# Varying a helical minibinder against a Saprospiraceae outer membrane protein

A tyrosine on one of the target's helices sits amid a cluster of binder side chains, with isoleucines and charged residues nearby. The target is an outer membrane protein from Saprospiraceae, possibly a single domain of it, and the binder has 75 residues.

Target sequence: MKNLLLSLTLLLSSMSFSFAQRAAYVDMTQIMDAVPEYKTAQAELDQLAERWRQEIAKEYEQIEQLYREYQAREVLMSDEMKTQKQNEIIEKEKAVRALQDQRFGAEGELFSKRQSLVKPIQEKVYKTIELLAKERNYDFIFTAPDGSQMIYAKADKDLTAEVVKRLSK

Starting binder: SDETFHKVMGFRLAIARYLRQAAEVAAELGLEDPFLEEEAVFIKRDQELDDDDVEGIEELREAIQQFLEQLEGLQ

The predicted pose of the binder on its target:
């Protein structure tokens, strides 16, 4: 009787060690860099940003010229003429800053374009990771944003290469 | 006043030029623009300035100039 209870206790104790959660990780930067559509999206975004930087530079060149012309002529102007010209230059500079914020602001057109181009690629990658996790019975898949938050990770828990392979087909 | 207009507009045009120059060189070299936060502040900044803003222009100009000199050393 006592030996049977001891054996059942030991068996139940060993069974409790079987409930550890299964985790793996990926390097999202390496995965995204391996997706050709991501490289194409980055190139499109870079080209758009360059065009918009040139647009804004031209506007500032025009404002700078207006300001230099004003500086050269203001001694010949009435107070009313000065005020009108000053207001013209002020309003043009405000308009360029508004355009710059519209293009490059935190919720501007470049940000929106990046989201529209990158989001479907990220969704494809997340789906691939999800399917892999389900096939392998992982409970969690972690990402390493820059690697500074993971001090140690076993190499056989790195699913990066397999995710990249699945995205290539 | 005329004096205030020249101070403010001169400041704004100089900062805009320096920030554009740094961004262009960083982009040419495939580097992240180190002055993105300063650019965001400039875009949102009120046109009214106090007397210390001229000193701020010179400090930013020197920081950008140092950045550009460091990039020349990388070529």
């Amino acid at each position: 009787m006592k030996n049977l209870l001891l054996s059942l206790t030991l068996l139940l104790s060993s069974m409790s060690f079987s409930f550890a959660q299964r985790a793996a990780y990926v390097d999202m930067t390496q995965i995204m860099d391996a997706v050709p559509e991501y490289k194409t999206a980055q190139a499109e975004l870079d080209q758009l940003a360059e065009r918009w930087r040139q647009e804004i530079a031209k506007e500032y060149e025009q404002i700078e010229q207006l300001y230099r012309e004003y500086q050269a002529r203001e001694v010949l102007m009435s107070d009313e003429m000065k005020t009108q010209k000053q207001n013209e230059i002020i309003e043009k500079e405000k308009a360029v800053r508004a355009l710059q914020d519209q293009r490059f602001g935190a919720e501007g057109e470049l940000f929106s374009k990046r989201q529209s181009l990158v989001k479907p690629i990220q969704e494809k990658v997340y789906k691939t990771i999800e399917l892999l996790a389900k096939e392998r019975n992982y409970d969690f898949i972690f990402t390493a944003p820059d690697g500074s938050q993971m001090i140690y990770a076993k190499a056989d828990k790195d699913l990066t290469a397999e995710v990249v392979k699945r995205l290539s087909k | 006043s005329d004096e205030t207009f020249h101070k403010v507009m001169g400041f704004r045009l100089a900062i805009a030029r320096y920030l554009r120059q740094a961004a262009e060189v960083a982009a040419e070299l495939g580097l992240e623009d180190p002055f993105l936060e300063e650019e965001a502040v400039f875009i949102k900044r009120d046109q009214e300035l106090d007397d210390d803003d001229v000193e701020g222009i010179e400090e930013l100009r020197e920081a950008i100039q140092q950045f550009l000199e460091q990039l020349e050393g990388l070529q």

That tyrosine is target Y67, which meets F5, H6, M9 and L13 of the binder's first helix. The second helix lies along target R97, Q100 and D101. All structures and binding effects here are computed, with none measured. Each variant is compared with the parent sequence, the best design so far, and replacements always refer to the binder.

## R17S + I43R

Q: What does R17S + I43R do to the starting design?

A: Computed binding goes up. S17 gives up the salt bridge to target E64. I43 lay against target Q100 and D101, with a backbone hydrogen bond to R97; R43 instead hydrogen-bonds to Q100. The binder shifts, bringing its A23 and F35 against target R53 and its D33 into a salt bridge with target R114. This wider reach may explain the gain, though neither replacement is isolated. Both enter the parent sequence.

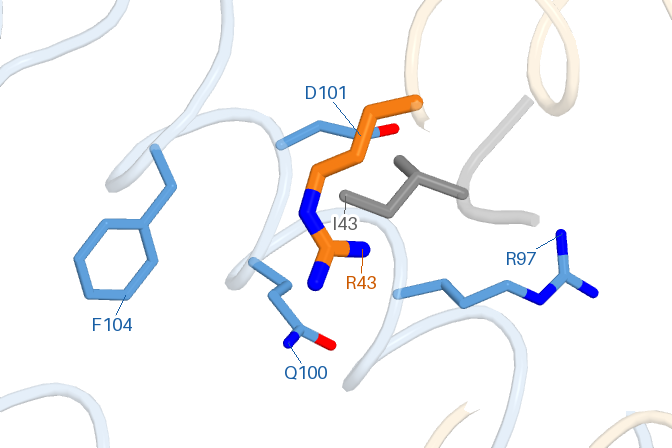
I43R with target R97, Q100, D101 and F104; close-ups show the old side chain in gray, the new in orange and target residues in blue. Dashes in these pictures mark polar contacts in a single prediction; the discussion ignores those that don't recur across predictions.

## V8L + D33Q

Q: How does V8L + D33Q compare?

A: Computed binding holds level, so the parent sequence stays. Neither residue at position 8 makes steady target contact. Neutral Q33 only grazes target R114, suggesting that the salt bridge is dispensable here.

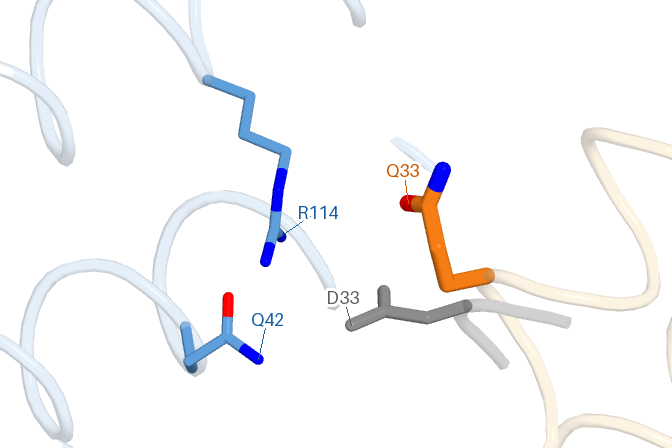
D33Q with target Q42 and R114.

## R12G + L36F

Q: What follows from R12G + L36F?

A: The variant underperforms badly in silico, with no reliable placement on the target. R12 had rested against target E93 and R97, and L36 against target F104 and L110. Glycine removes a side chain and can loosen a helix, while phenylalanine adds bulk; either could be responsible.

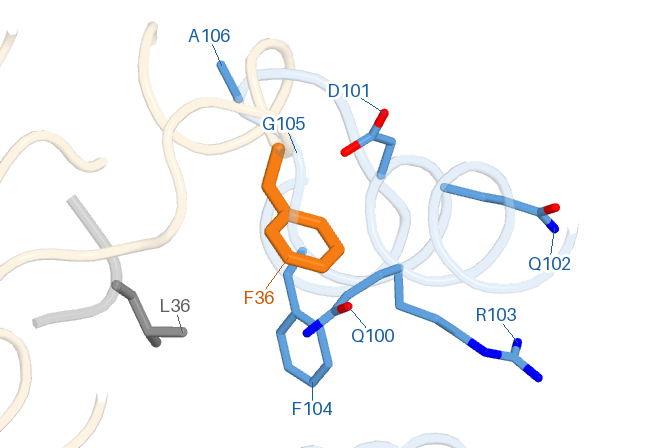
L36F laid onto the earlier design's pose, with target Q100 through A106.

## R12Y + F35M

Q: How does R12Y + F35M fare?

A: It is predicted to bind far worse, and its position is uncertain. The replacements remove the arginine beside target E93 and the ring against target R53. A second failure involving R12 hints that its long, charged side chain matters.

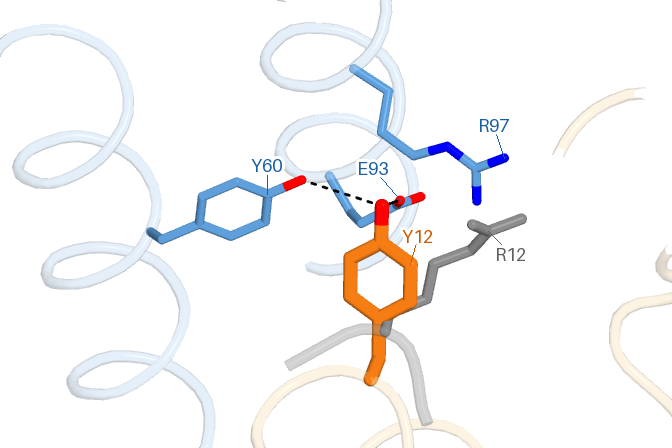
R12Y with target Y60, E93 and R97.

## Y18A + D33Q

Q: What is the effect of Y18A + D33Q?

A: Predicted binding is about the same. Position 18 has no steady target contact before or after, and Q33 substitutes a hydrogen bond for the salt bridge to target R114.

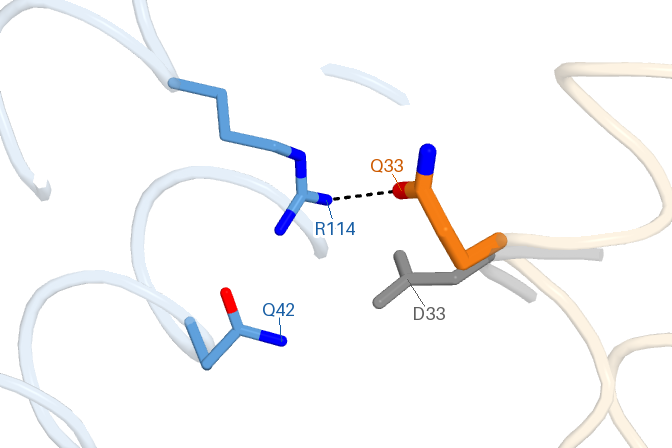
D33Q with target Q42 and R114.

## D33Q + L36D

Q: Where does D33Q + L36D stand?

A: It matches the parent sequence in silico. Both positions lose their contacts, with target R114, F104 and L110. The first helix gains contacts with target Y60, Y67 and E93, which may compensate.

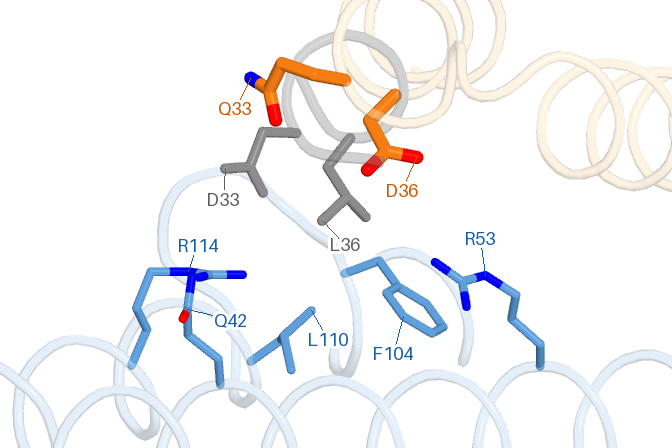
L36D and D33Q with target Q42, R53, F104, L110 and R114.

## D2Y + A23Y

Q: What happens with D2Y + A23Y?

A: Computed binding hardly moves. Y2 leans on target E74, abandoning the salt bridge to K82 and hydrogen bond to Q86. Y23 stays against target R53 and adds a hydrogen bond to E50. Both sites apparently have room for a ring.

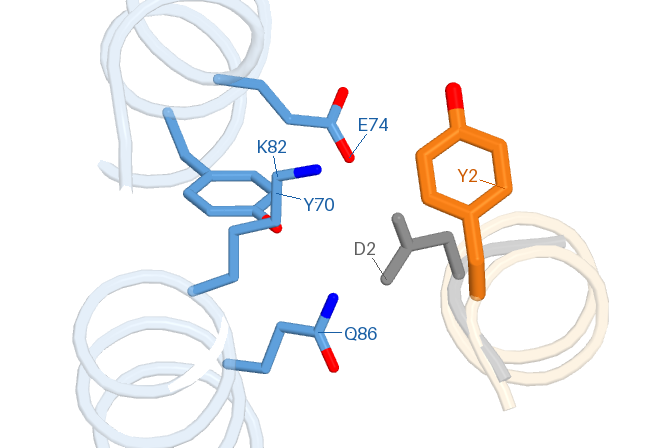
D2Y with target Y70, E74, K82 and Q86.

## S17Y + D33G

Q: How does S17Y + D33G perform?

A: The prediction is essentially unchanged. Y17, like serine, finds no steady partner, and G33 loses the salt bridge to target R114 without evident cost.

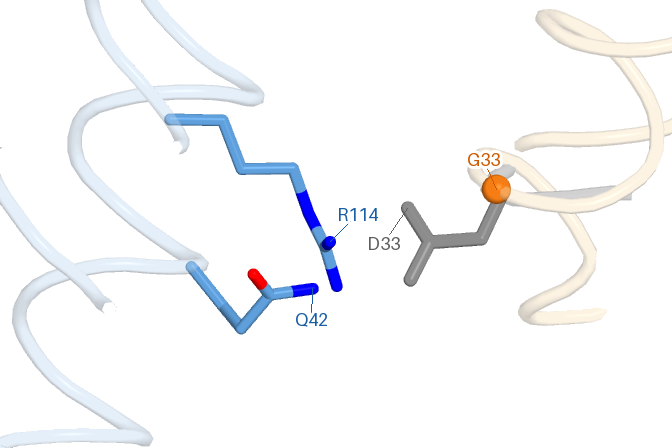
D33G with target Q42 and R114.

## R20M + E69D

Q: What comes of R20M + E69D?

A: Computed binding goes down sharply. M20 settles against target A57 and Y60, which arginine only brushed; position 69, in the third helix, stays off the interface. The second helix loses contacts with target R53, L110 and R114, but other variants tolerate similar losses, so the contacts leave the drop unexplained.

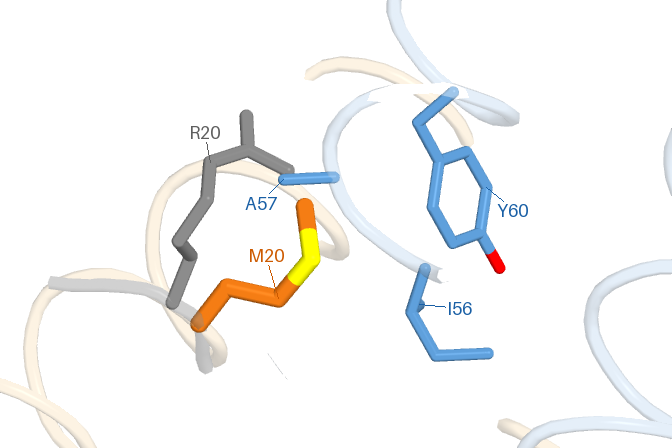
R20M with target I56, A57 and Y60.

## E39D + Q47D

Q: What does E39D + Q47D do?

A: It is predicted to bind much worse, in a shifted pose. The shorter D39 trades a salt bridge with target R53 for a hydrogen bond to Q100. Q47 had hydrogen-bonded to target D101, whereas D47 merely skims K94. An acid plausibly suits the acidic D101 poorly.

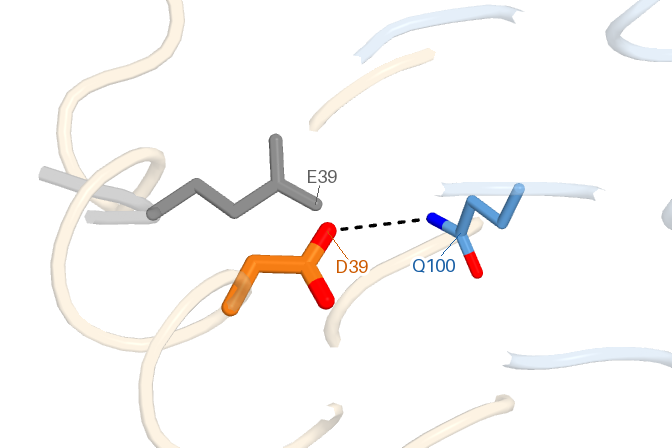
E39D with target Q100, the old binder laid onto the new pose.

## L36A + Q47R

Q: How does L36A + Q47R compare?

A: It underperforms heavily in silico, and no dependable complex emerges. The leucine against target F104 and L110 goes, as does the glutamine bonded to target D101. Since D33Q + L36D tolerates losing the leucine, suspicion leans toward Q47R, although arginine could in principle pair with D101.

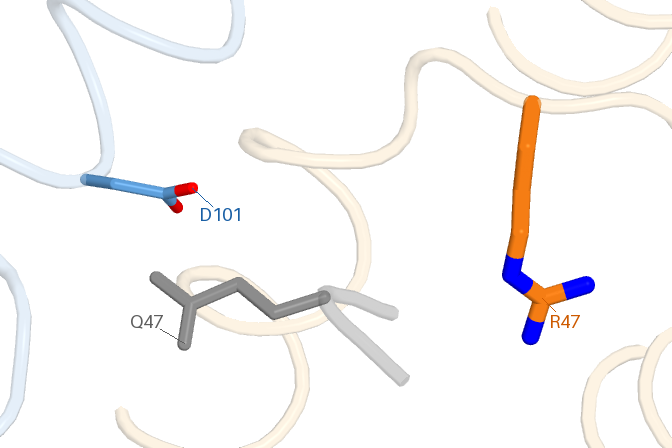
Q47R laid onto the earlier design's pose, with target D101.

## D2P + F35M

Q: What is the result of D2P + F35M?

A: Computed binding stays level. P2 makes only glancing contact with target E74 and Q86, as does M35 with target R53. Tolerance of F35M here points to R12Y as the likelier cause of that pair's failure.

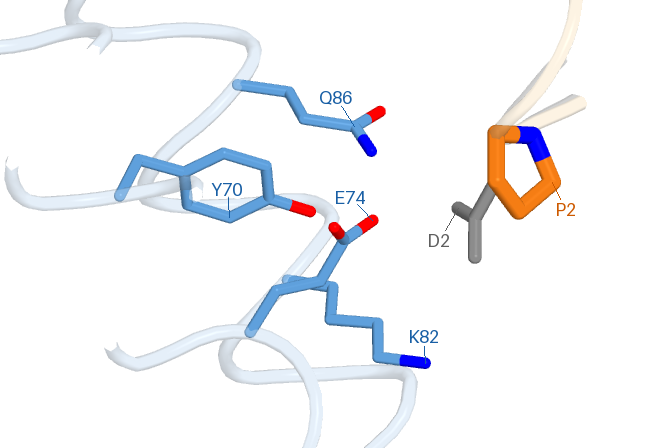
D2P with target Y70, E74, K82 and Q86.

## A23E + L36I

Q: How does A23E + L36I fare?

A: It is predicted to bind about equally well. E23 forms a salt bridge with target R53 while binder E39 loses its own, and I36 leaves target F104 and L110. New first-helix contacts may balance the losses.

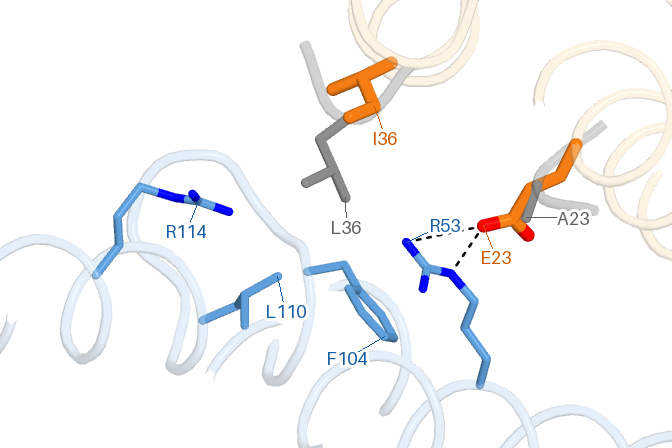
L36I and A23E with target R53, F104, L110 and R114.

## F5I + A40L

Q: What follows from F5I + A40L?

A: Computed binding goes down steeply, and the binder cannot be placed with confidence. F5 had nestled among target Y67, Y70, Q86, I89 and I90, and A40 against target A106 in a loop. Isoleucine may underfill the first site, or leucine may crowd the second.

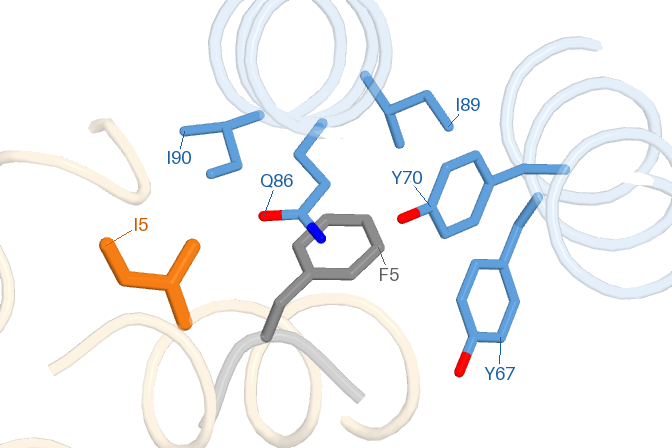
F5I laid onto the earlier design's pose, with target Y67, Y70, Q86, I89 and I90.

## D2H + Q47T

Q: What happens with D2H + Q47T?

A: The variant is predicted to bind far worse. H2 still touches target K82 and hydrogen-bonds to Q86, but the shorter T47 loses target D101 and the binder shifts. Position 2 accepts other replacements, while every Q47 variant does badly, implicating the glutamine's loss.

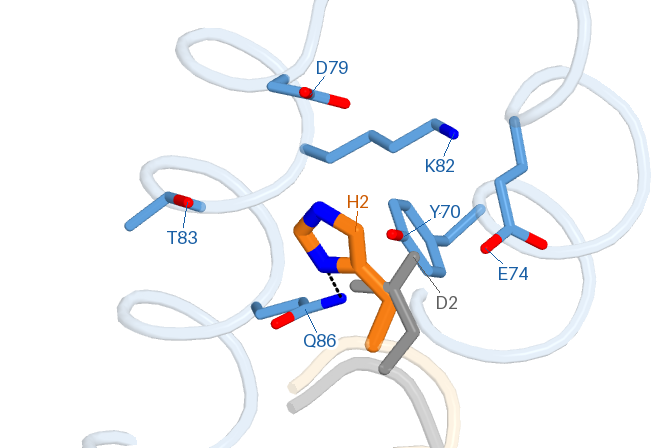
D2H with target Y70, E74, K82 and Q86.

## M9V + E39W

Q: Where does M9V + E39W stand?

A: It ties with the parent sequence in silico. V9 keeps methionine's contacts with target Y67 and I89. W39 forfeits the salt bridge to target R53 but spreads over Q100, F104 and G105, perhaps an even exchange.

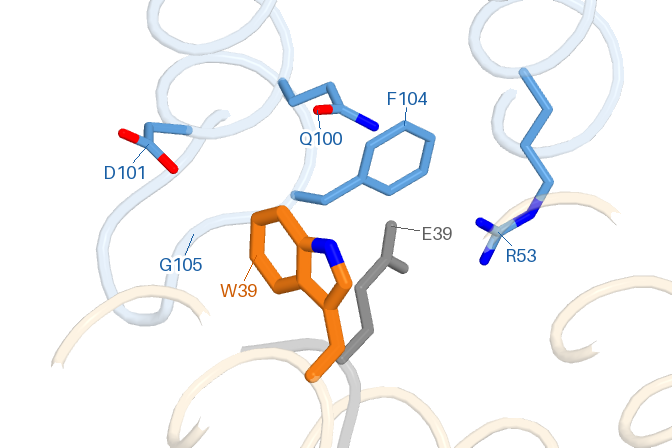
E39W with target R53, Q100, D101, F104 and G105.

## E39K + R43F

Q: What is the effect of E39K + R43F?

A: Computed binding goes down a long way. K39 loses the salt bridge to target R53, which may now repel it, and only brushes Q100. F43 lies against target Y60, R97 and Q100, but its ring cannot supply arginine's hydrogen bond. Either change could account for the fall.

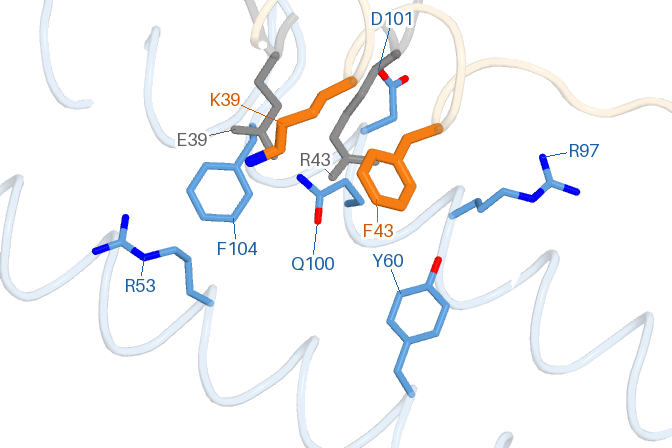
R43F and E39K with target R53, Y60, R97, Q100, D101 and F104.

## P34E + L36D

Q: How does P34E + L36D perform?

A: It outperforms the parent sequence in silico, and both replacements are kept. D36 leaves target F104 but retains L110 and forms salt bridges with R53 and R114, despite the nearby acidic target D46. Binder R43 exchanges its hydrogen bond to target Q100 for a salt bridge with D101. Position 34 makes no steady contact either way. L36D brings no gain alongside D33Q, so keeping D33 or removing a proline from the helix may help position the aspartate.

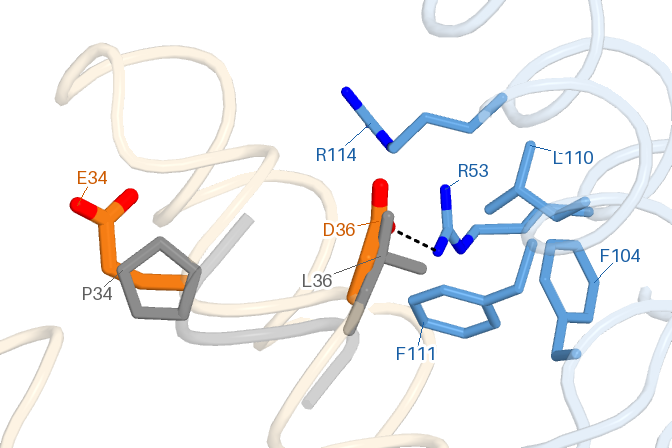
L36D and P34E with target R53, F104, L110, F111 and R114.

## What this target wants from a binder

The best design carries R17S + P34E + L36D + I43R. It is predicted to bind far better than the start, with a confidently modelled interface.

Final binder: SDETFHKVMGFRLAIASYLRQAAEVAAELGLEDEFDEEEAVFRKRDQELDDDDVEGIEELREAIQQFLEQLEGLQ

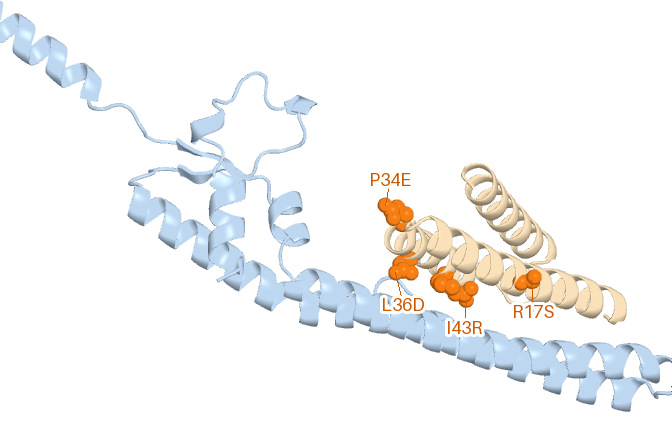
The final complex, with the target pale blue, the binder pale orange and side chains that differ from the start as orange spheres.

On the first helix, the predictions favor keeping aromatic F5 in the patch around target Y67, flanked by H6 and hydrophobic residues at 9 and 13, and keeping R12 beside target E93.

On the second helix, they favor acidic D36, together with E34, where the binder faces target R53 and R114. Position 39 takes glutamate for target R53 or tryptophan for target F104. Small A40 sits by the target's loop, and R43 and Q47 offer hydrogen-bond donors to target D101.

Binder positions 2, 8, 17, 18, 23, 33 and 35 appear more forgiving. The predictions discourage replacing R12 or Q47, and warrant caution with F5I, A40L, R43F, aspartate or lysine at 39, and R20M + E69D. Because replacements always come in pairs, each assignment to a single position remains an inference.